Target, the copper chaperone PCu(A)C from Phaeovulum sp.: MKPLKYLVAVGAMSFALPAFAQDLVISDAYLLPLAGVDNAAGLYMVIKNNGKALDVLTGASSDIAGSAALMATISNNKGVPQLVPQPQGKQVMAAGGFNLAPGGYQVALLDLKSPLKPGDKVMVTLTFATAGDITVEAVAR

Starting binder, a nanobody (VHH): QVQLVESGGGLVQAGGSLRLSCAASGSIFSFDNMGWYRQAPGKQRELVAAILKNGNLEYADSVKGRFTLSRDNAKNTVYLQMNSLKPEDTAVYYCNVESNLDYWGQGTQVTVSS

A model of the two together, with the target as the first chain:
């Protein structure tokens, strides 16, 4: 009796491209002068978290500044707005977002190495606890 | 001008239950997110459960199926029902309300003994 013929399954070799999914999407990044703080600017933006987990904005840096810190605008007992450091970071909920906007949260760029003028473009690196470093271009206004 | 008052913490044996409440006082407000975070000694504060602006509920993986978040909008209050408690649930639990800023309660201790 002849042996049964073999069946060779021709499998397509699928190369799965690396799924580069930037869970955090940053848009509309801009800089304004920080009122009452010399040689400083406030960085504002829209943050979307398309991921499945909460993330935390923990820090920032830029070559144009000596340091950068997350700050909140909080009124004191006399109703006067103050910039208050937020060393714990700012959480951004999964499937949600958060806006850094005047009157709320900002990244303060401190000890600027040169004055900013409207239209200047600045690269800022944001550090997220899970997503890591994300570099954005902000426009001075 | 938003004050958050947590209550319902305490000491409980493993396998037990607690119900936390967080009442917001002050002006009626619109919020983006409201929920609970916890912090154990020497650890970072972590999300436990939140209700998002869109009405979605988010739970930390470690509490899914054991904890239930609910809200009473008429009272500006959220509740966290904690069932099947474990020693690793031991922490200070903080209520959070998010708008353009974060508002935090003073915290309530939950201790789960083995």
């Amino acid at each position: 009796m002849k042996p049964l013929k073999y069946l060779v399954a021709v499998g397509a070799m699928s190369f799965a491209l690396p799924a580069f999914a930037q869970d955090l999407v940053i848009s509309d990044a801009y800089l304004l002068p920080l009122a009452g703080v010399d040689n400083a600017a406030g960085l504002y933006m829209v943050i979307k978290n398309n991921g499945k987990a909460l993330d935390v904005l923990t820090g920032a840096s830029s070559d144009i500044a000596g340091s950068a810190a997350l700050m909140a605008t909080i009124s004191n007992n006399k109703g006067v707005p103050q910039l208050v450091p937020q060393p714990q970071g700012k959480q951004v909920m999964a499937a949600g977002g958060f806006n850094l906007a005047p009157g709320g949260y900002q990244v303060a760029l401190l000890d600027l190495k040169s004055p900013l003028k409207p239209g200047d473009k600045v690269m800022v690196t944001l550090t997220f606890a899970t997503a890591g470093d994300i570099t954005v271009e902000a426009v001075a206004r | 001008q938003v004050q958050l008052v947590e209550s319902g913490g305490g000491l409980v044996q493993a396998g037990g239950s607690l119900r936390l409440s967080c009442a917001a006082s002050g002006s009626i407000f619109s919020f983006d997110n409201m929920g609970w975070y916890r912090q154990a000694p020497g650890k970072q504060r972590e999300l436990v459960a939140a209700i998002l602006k869109n009405g979605n509920l988010e739970y930390a993986d470690s509490v899914k199926g054991r904890f239930t978040l609910s809200r009473d909008n008429a009272k500006n209050t959220v509740y966290l029902q904690m069932n099947s408690l474990k020693p690793e649930d031991t922490a200070v639990y903080y209520c959070n309300v998010e708008s353009n800023l974060d508002y935090w309660g003073q915290g309530t201790q939950v201790t789960v003994s083995s």

The site centred on the target's strand residues Lys90, Gln91, Met93, Phe98 and Tyr105, which set a positive charge and hydrogen-bonding groups beside hydrophobic surface. From the binder's CDR3, Glu98 and Asp102 both formed salt bridges with target Lys90, while Leu101 lay against target Gly104. Binder Leu52 in CDR2 met target Met93. In the framework, Tyr37 rested on target Gln91, and Leu47 on target Leu54 and Met93.

Residues are numbered sequentially along each chain, not by an antibody scheme. All structures and binding outcomes here were computed, and none was measured.

## Candidate 1: Asp102Ser

The CDR3 swap Asp102Ser was predicted to diminish binding, so the starting design remained the current lead. The aspartate had paired with target Lys90 and hydrogen-bonded to target Gln91 and Tyr105. With serine, the binder could not be placed reliably. A shorter, neutral side chain cannot form the salt bridge, which probably contributed to the loss.

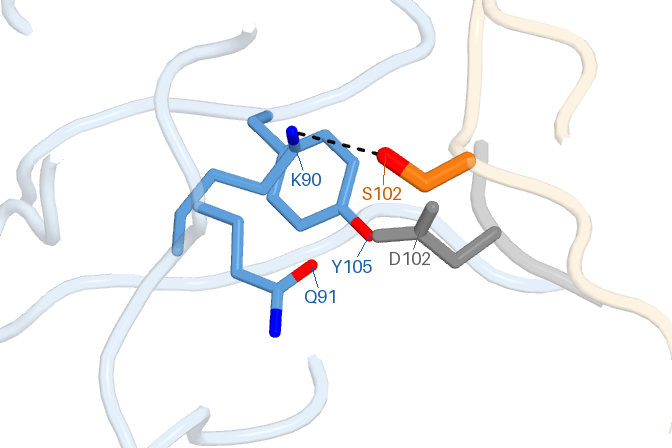
Asp102Ser with target Lys90, Gln91 and Tyr105, showing the old side chain in gray, the new one in orange and target residues in blue. The close-ups each come from a single predicted structure, whose polar contacts are dashed; the discussion ignores those that don't recur across predictions.

## Candidate 2: Phe29Ser

Phe29Ser, in CDR1, was predicted to boost binding and was carried forward. Neither residue held a steady contact with the target. Elsewhere, binder Asp102 gained packing against target Lys90 and a backbone hydrogen bond with target Tyr105. The benefit may therefore have been indirect, perhaps through the way the loops settled.

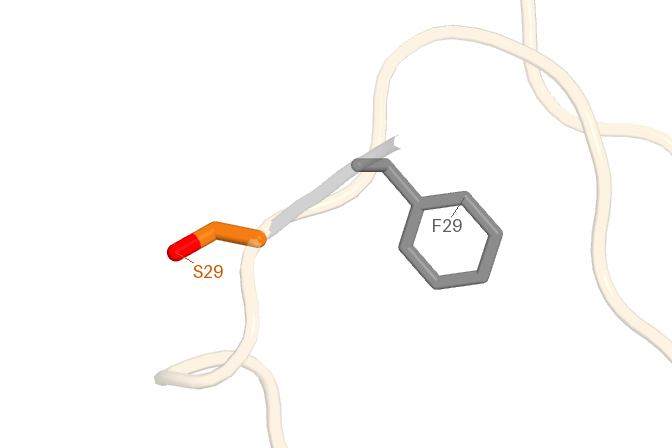
Phe29Ser, with no target residue near enough to draw.

## Candidate 3: Asn100Gln

Predicted binding diminished with Asn100Gln in CDR3, and the current lead stayed. Like asparagine, glutamine hydrogen-bonded to the backbone of target Gly103, and it added packing against target Gly104. However, the backbone hydrogen bond between binder Asp102 and target Tyr105 disappeared. Fitting an extra methylene into this pose may have nudged the neighbouring loop residues out of place.

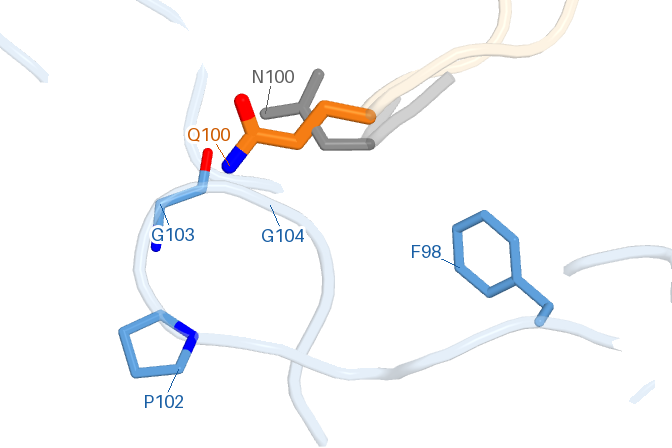
Asn100Gln beside target Phe98, Pro102, Gly103 and Gly104.

## Candidate 4: Asn33Phe

Asn33Phe in CDR1 was predicted to diminish binding sharply and was dropped. The asparagine had only grazed target Met93, and the variant yielded no dependable model of the complex. Aromatic rings often pack well against methionine, but this position may have lacked the room or needed a polar group.

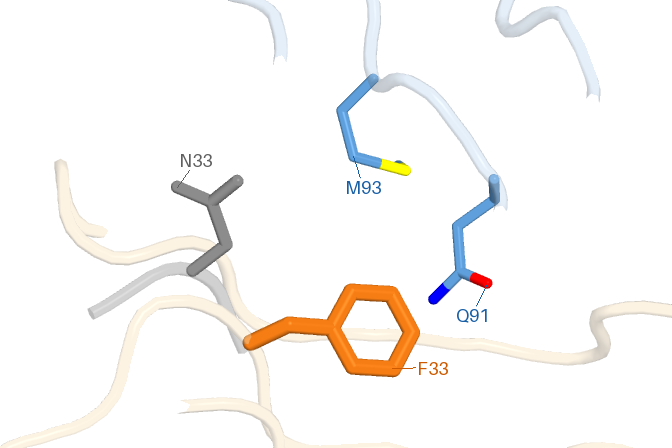
Asn33Phe near target Gln91 and Met93.

## Candidate 5: Asn33Leu

With Asn33Leu, expected binding was greatly diminished, leaving the current lead unchanged. Where asparagine had lightly touched target Met93, leucine left the binder's placement uncertain. Leucine is much nearer to asparagine in size than phenylalanine is, so the two swaps together suggested that the polar amide mattered, possibly for loop shape.

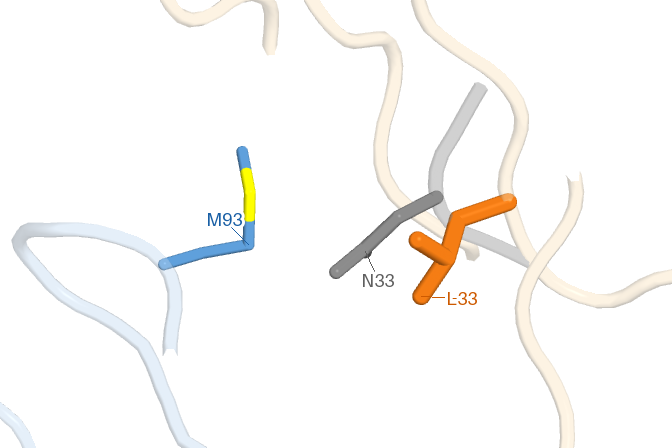
Asn33Leu next to target Met93.

## Candidate 6: Asn100Tyr

Asn100Tyr was set aside because it was predicted to diminish binding severely. The original amide had hydrogen-bonded to the backbone of target Gly103, and no trustworthy arrangement emerged with tyrosine. A large, rigid ring was probably hard to accommodate so close to the target's main chain.

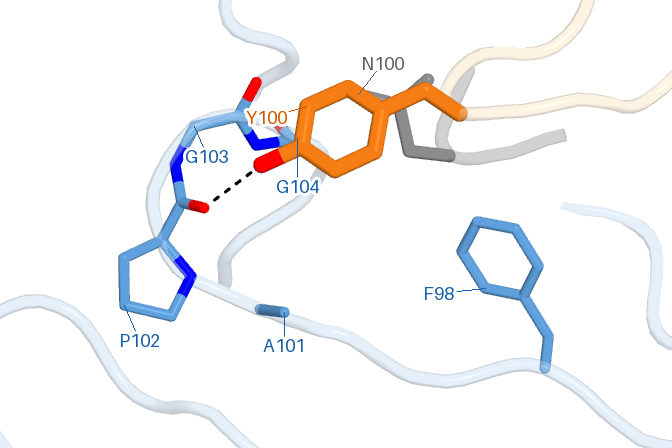
Asn100Tyr with target Phe98 and the stretch from Ala101 to Gly104.

## Candidate 7: Glu98Val

The CDR3 swap Glu98Val greatly diminished computed binding and was not kept. Glutamate had formed a salt bridge with target Lys90 while leaning on target Phe98. The valine variant had no well-defined position on the target. Valine offers neither the charge nor the reach, and this result, like Asp102Ser, pointed to the value of acidic partners for that lysine.

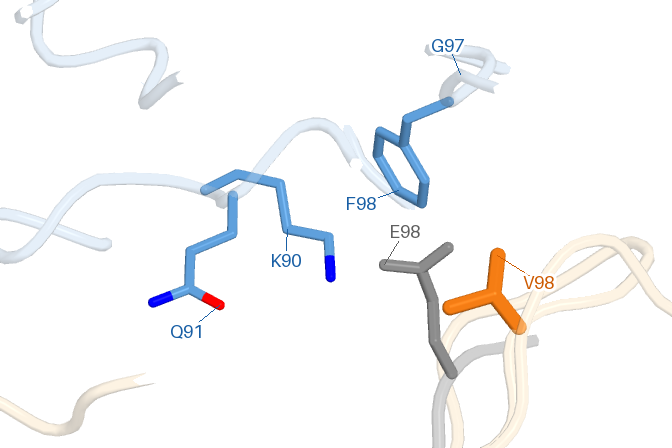
Glu98Val among target Lys90, Gln91, Gly97 and Phe98.

## Candidate 8: Asn33Phe/Leu101Gln/Asp102Gln

Together, Asn33Phe/Leu101Gln/Asp102Gln were predicted to diminish binding by a wide margin, and none was retained. In the current lead, Asn33 brushed target Met93, Leu101 lay against target Gly104 and Tyr105, and Asp102 engaged target Lys90 and Tyr105. The variant could not be modelled on the target with confidence. It removed a hydrophobic side chain and a negative charge, but Asn33Phe had already been very costly alone, so the glutamines' share was unknown.

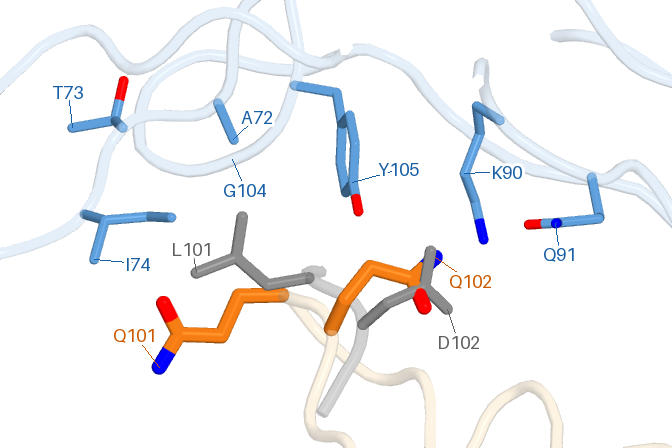
Leu101Gln/Asp102Gln laid onto the earlier design's pose, with target residues including Ile74, Lys90, Gln91 and Tyr105.

## Candidate 9: Leu52Lys

Leu52Lys in CDR2 was predicted to diminish binding steeply, so the current lead stood. Leucine made only light contact with target Met93 in this design, yet lysine left the complex unresolved. Placing a charge beside a hydrophobic methionine may have carried a desolvation cost that nothing repaid.

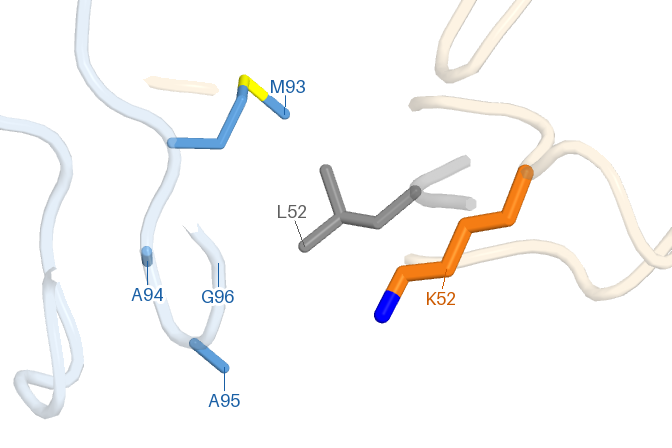
Leu52Lys beside target Met93, Ala94, Ala95 and Gly96.

## Candidate 10: Asn100Thr

Modelled binding was much diminished by Asn100Thr, which was discarded. No reliable pose showed whether threonine could replace asparagine's hydrogen bond to the backbone of target Gly103. Threonine is polar, but shorter and branched close to its own backbone. Along with the glutamine and tyrosine results, this suggested that the pose depended on asparagine's particular length and shape.

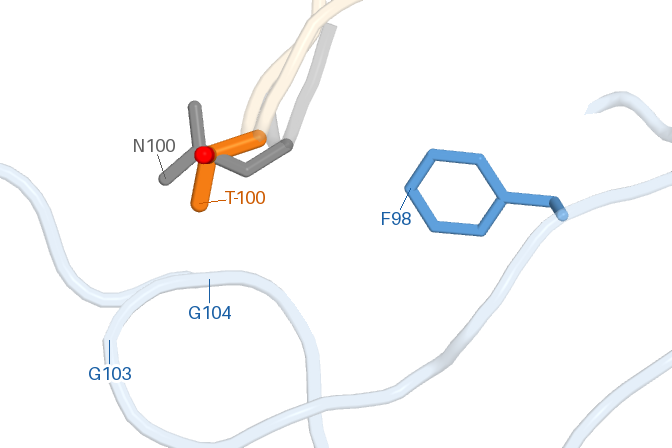
Asn100Thr near target Phe98, Gly103 and Gly104.

## Candidate 11: Ser99Val

Ser99Val in CDR3 was predicted to diminish binding heavily and went no further. Serine had just skimmed target Phe98, and the valine variant could not be positioned with any certainty. So faint a contact did not explain so large a loss. Valine's beta branching may have disfavoured the local loop conformation.

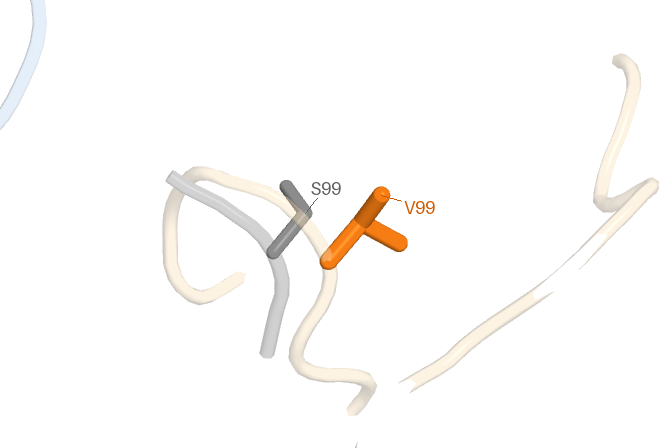
Ser99Val, with no target residue within drawing range.

## Candidate 12: Leu101Ile

A predicted boost in binding made Leu101Ile part of the current lead. Isoleucine preserved leucine's packing against target Gly104 and Tyr105 and also reached target Ile74. Moving the branch point kept the same size and hydrophobicity while apparently fitting this nonpolar patch more closely.

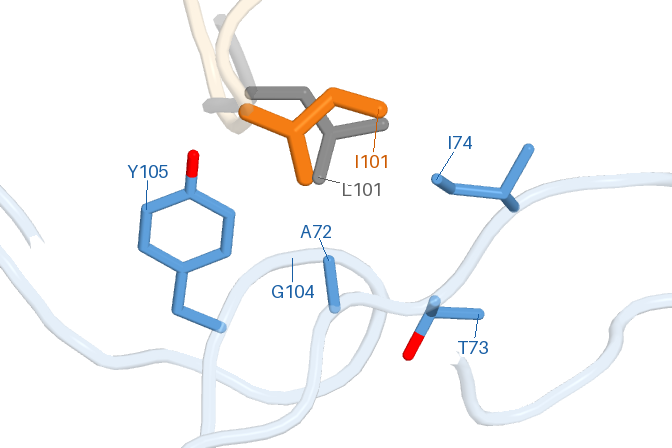
Leu101Ile with target Ala72, Thr73, Ile74, Gly104 and Tyr105.

## Candidate 13: Asp32Asn

Asp32Asn in CDR1 was predicted to boost binding and was adopted. Aspartate had made no lasting contact with the target, whereas asparagine lightly touched target Phe98. A neutral amide may have been easier than a carboxylate to bring near that ring, although the contact alone was thin evidence for a cause.

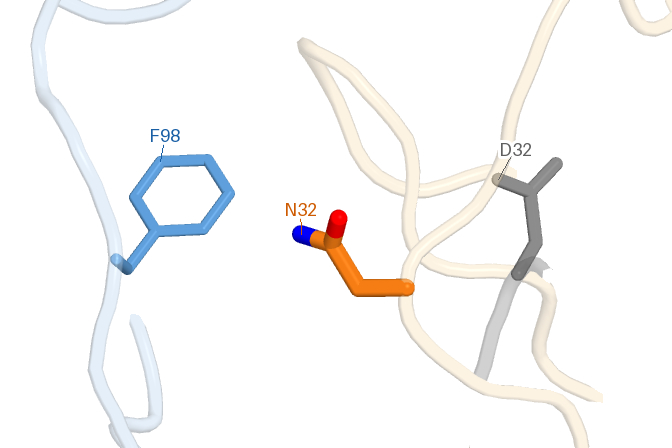
Asp32Asn near target Phe98.

## Candidate 14: Asn56Glu

Predicted binding was essentially unchanged by Asn56Glu in CDR2, and the current lead kept its asparagine. Neither side chain engaged the target steadily, so the added charge presumably had little to attract or repel there.

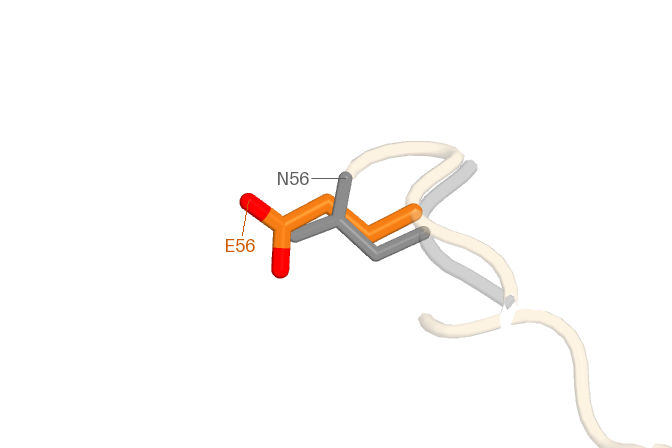
Asn56Glu, with no target residue close enough to appear.

## Candidate 15: Glu58Lys/Ser99Phe/Asn100Gln

The combination Glu58Lys/Ser99Phe/Asn100Gln was predicted to boost binding, and all three swaps entered the current lead. Binder Glu58 had rested on target Met93, whereas Lys58 hydrogen-bonded to the backbone of target Ala95. Binder Phe99 lost serine's light touch on target Phe98 and found no steady partner. Binder Gln100 gave up asparagine's bond to target Gly103 and instead brushed target Ala72, Thr73, Ile74, Ser75 and Tyr105.

The binder as a whole also shifted. Its Tyr37 left target Gln91 to pack against target Leu54 and hydrogen-bond to the backbone of target Ala94, and its Gln44 met target Ala53. Binder Leu47 lost its packing with target Leu54, as did binder Glu98 with target Phe98.

No single swap could be credited. Asn100Gln had been unfavourable alone in an earlier design, which suggested that its effect depended on the surrounding residues and pose, or that the other swaps outweighed it.

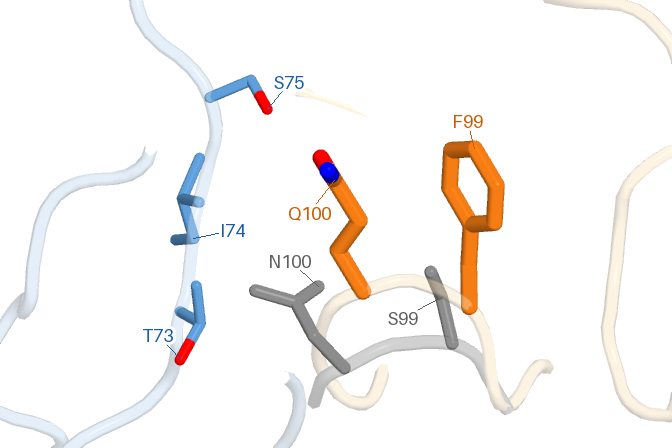
Ser99Phe/Asn100Gln with the old binder laid onto the new pose, beside target Thr73, Ile74 and Ser75.

## Candidate 16: Asn96Tyr

Asn96Tyr, at the base of CDR3, was predicted to diminish binding greatly and was rejected. Asparagine's hydrogen bond to target Gln91 gave way to tyrosine packing against target Met93. Binder Glu98 also lost its hydrogen bond and packing with target Gln91, and binder Leu52 lost contact with target Met93. New packing of binder Arg45 on target Leu54 and binder Ile101 on target Ile74 did not compensate. The ring probably disrupted the polar network around the target's glutamine.

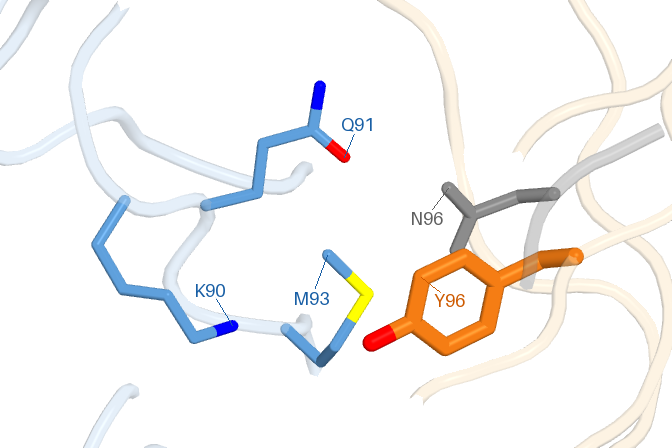
Asn96Tyr with target Lys90, Gln91 and Met93.

## Candidate 17: Leu52Lys

Applied to the current lead in its shifted pose, Leu52Lys sharply diminished predicted binding and was not taken up. Leucine had been packed against target Met93, and with lysine no convincing complex emerged. The same outcome in two backgrounds supported the inference that a positive charge suited this hydrophobic spot poorly.

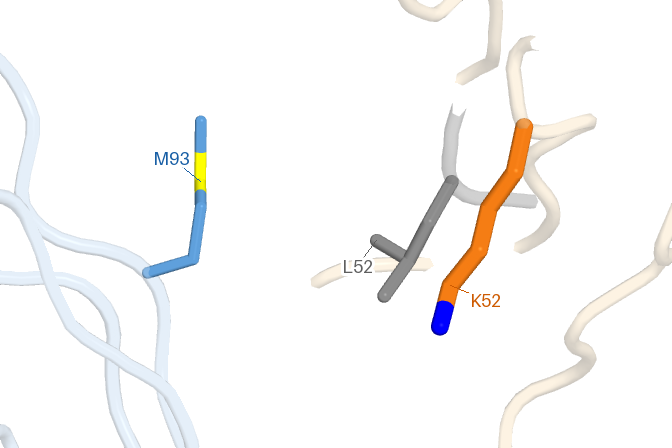
Leu52Lys next to target Met93.

## Candidate 18: Ile101Val

Ile101Val was predicted to diminish binding by a large amount, so isoleucine stayed. After the shift, isoleucine made only glancing contact with target Ala72, Ile74, Gln86 and Tyr105, while valine packed against target Gly104 and Tyr105. These contacts did not account for the size of the loss, though the shorter side chain may have changed how CDR3 sat.

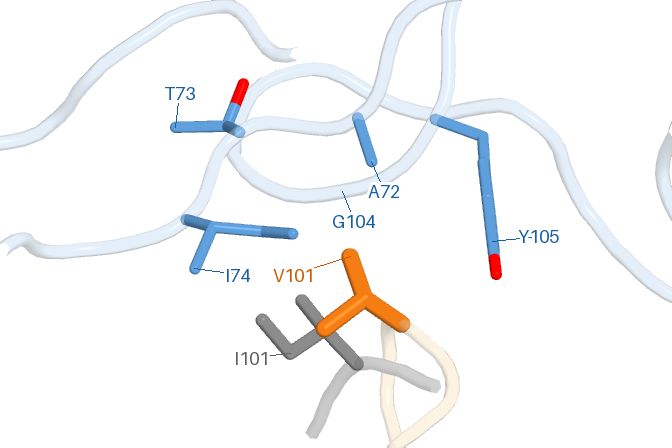
Ile101Val with the old binder laid onto the new pose, near target Ala72, Thr73, Ile74, Gly104 and Tyr105.

## The resulting design

The best design overall was candidate 15, carrying Phe29Ser/Asp32Asn/Glu58Lys/Ser99Phe/Asn100Gln/Leu101Ile. Together these swaps were predicted to boost binding greatly over the start, and the interface was modelled with confidence.

Final sequence: QVQLVESGGGLVQAGGSLRLSCAASGSISSFNNMGWYRQAPGKQRELVAAILKNGNLKYADSVKGRFTLSRDNAKNTVYLQMNSLKPEDTAVYYCNVEFQIDYWGQGTQVTVSS

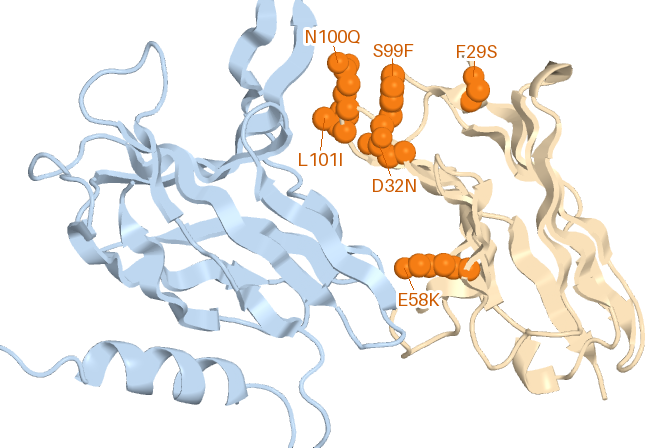
The whole final complex, with the target in pale blue, the binder in pale orange and side chains that differ from the start as orange spheres.

## What the target wanted from a binder

The predictions favoured an acidic, hydrogen-bonding core around target Lys90 and Gln91. Binder Glu98 and Asp102 formed salt bridges with the lysine and, with Asn96 and Trp104, hydrogen-bonded to the glutamine. Beside this core, target Met93 was covered by the binder's hydrophobic Leu52 and compact, polar Asn33, while binder Lys58 reached the backbone of target Ala95.

The framework carried much of the remaining modelled interface, although no swap tested it. Its aromatic Tyr37 and Trp104 lay against target Leu54, and Tyr37 also bonded to the backbone of target Ala94. Binder residues Gln44 to Leu47 ran along the target loop from Lys52 to Leu54, with main-chain hydrogen bonds from binder Arg45 and Leu47.

At the binder's periphery, the predictions preferred isoleucine at 101, serine over phenylalanine at 29 and a neutral amide over an acid at 32. They argued against removing the acid at 98 or 102, putting a hydrophobic residue at 33, a bulky ring at 96 or lysine at 52. Positions 99 and 100 tolerated none of the single swaps tried and changed favourably only together with position 58, in a shifted pose. Even lightly contacting residues could thus matter greatly to predicted binding, and were best judged in the context of the whole interface.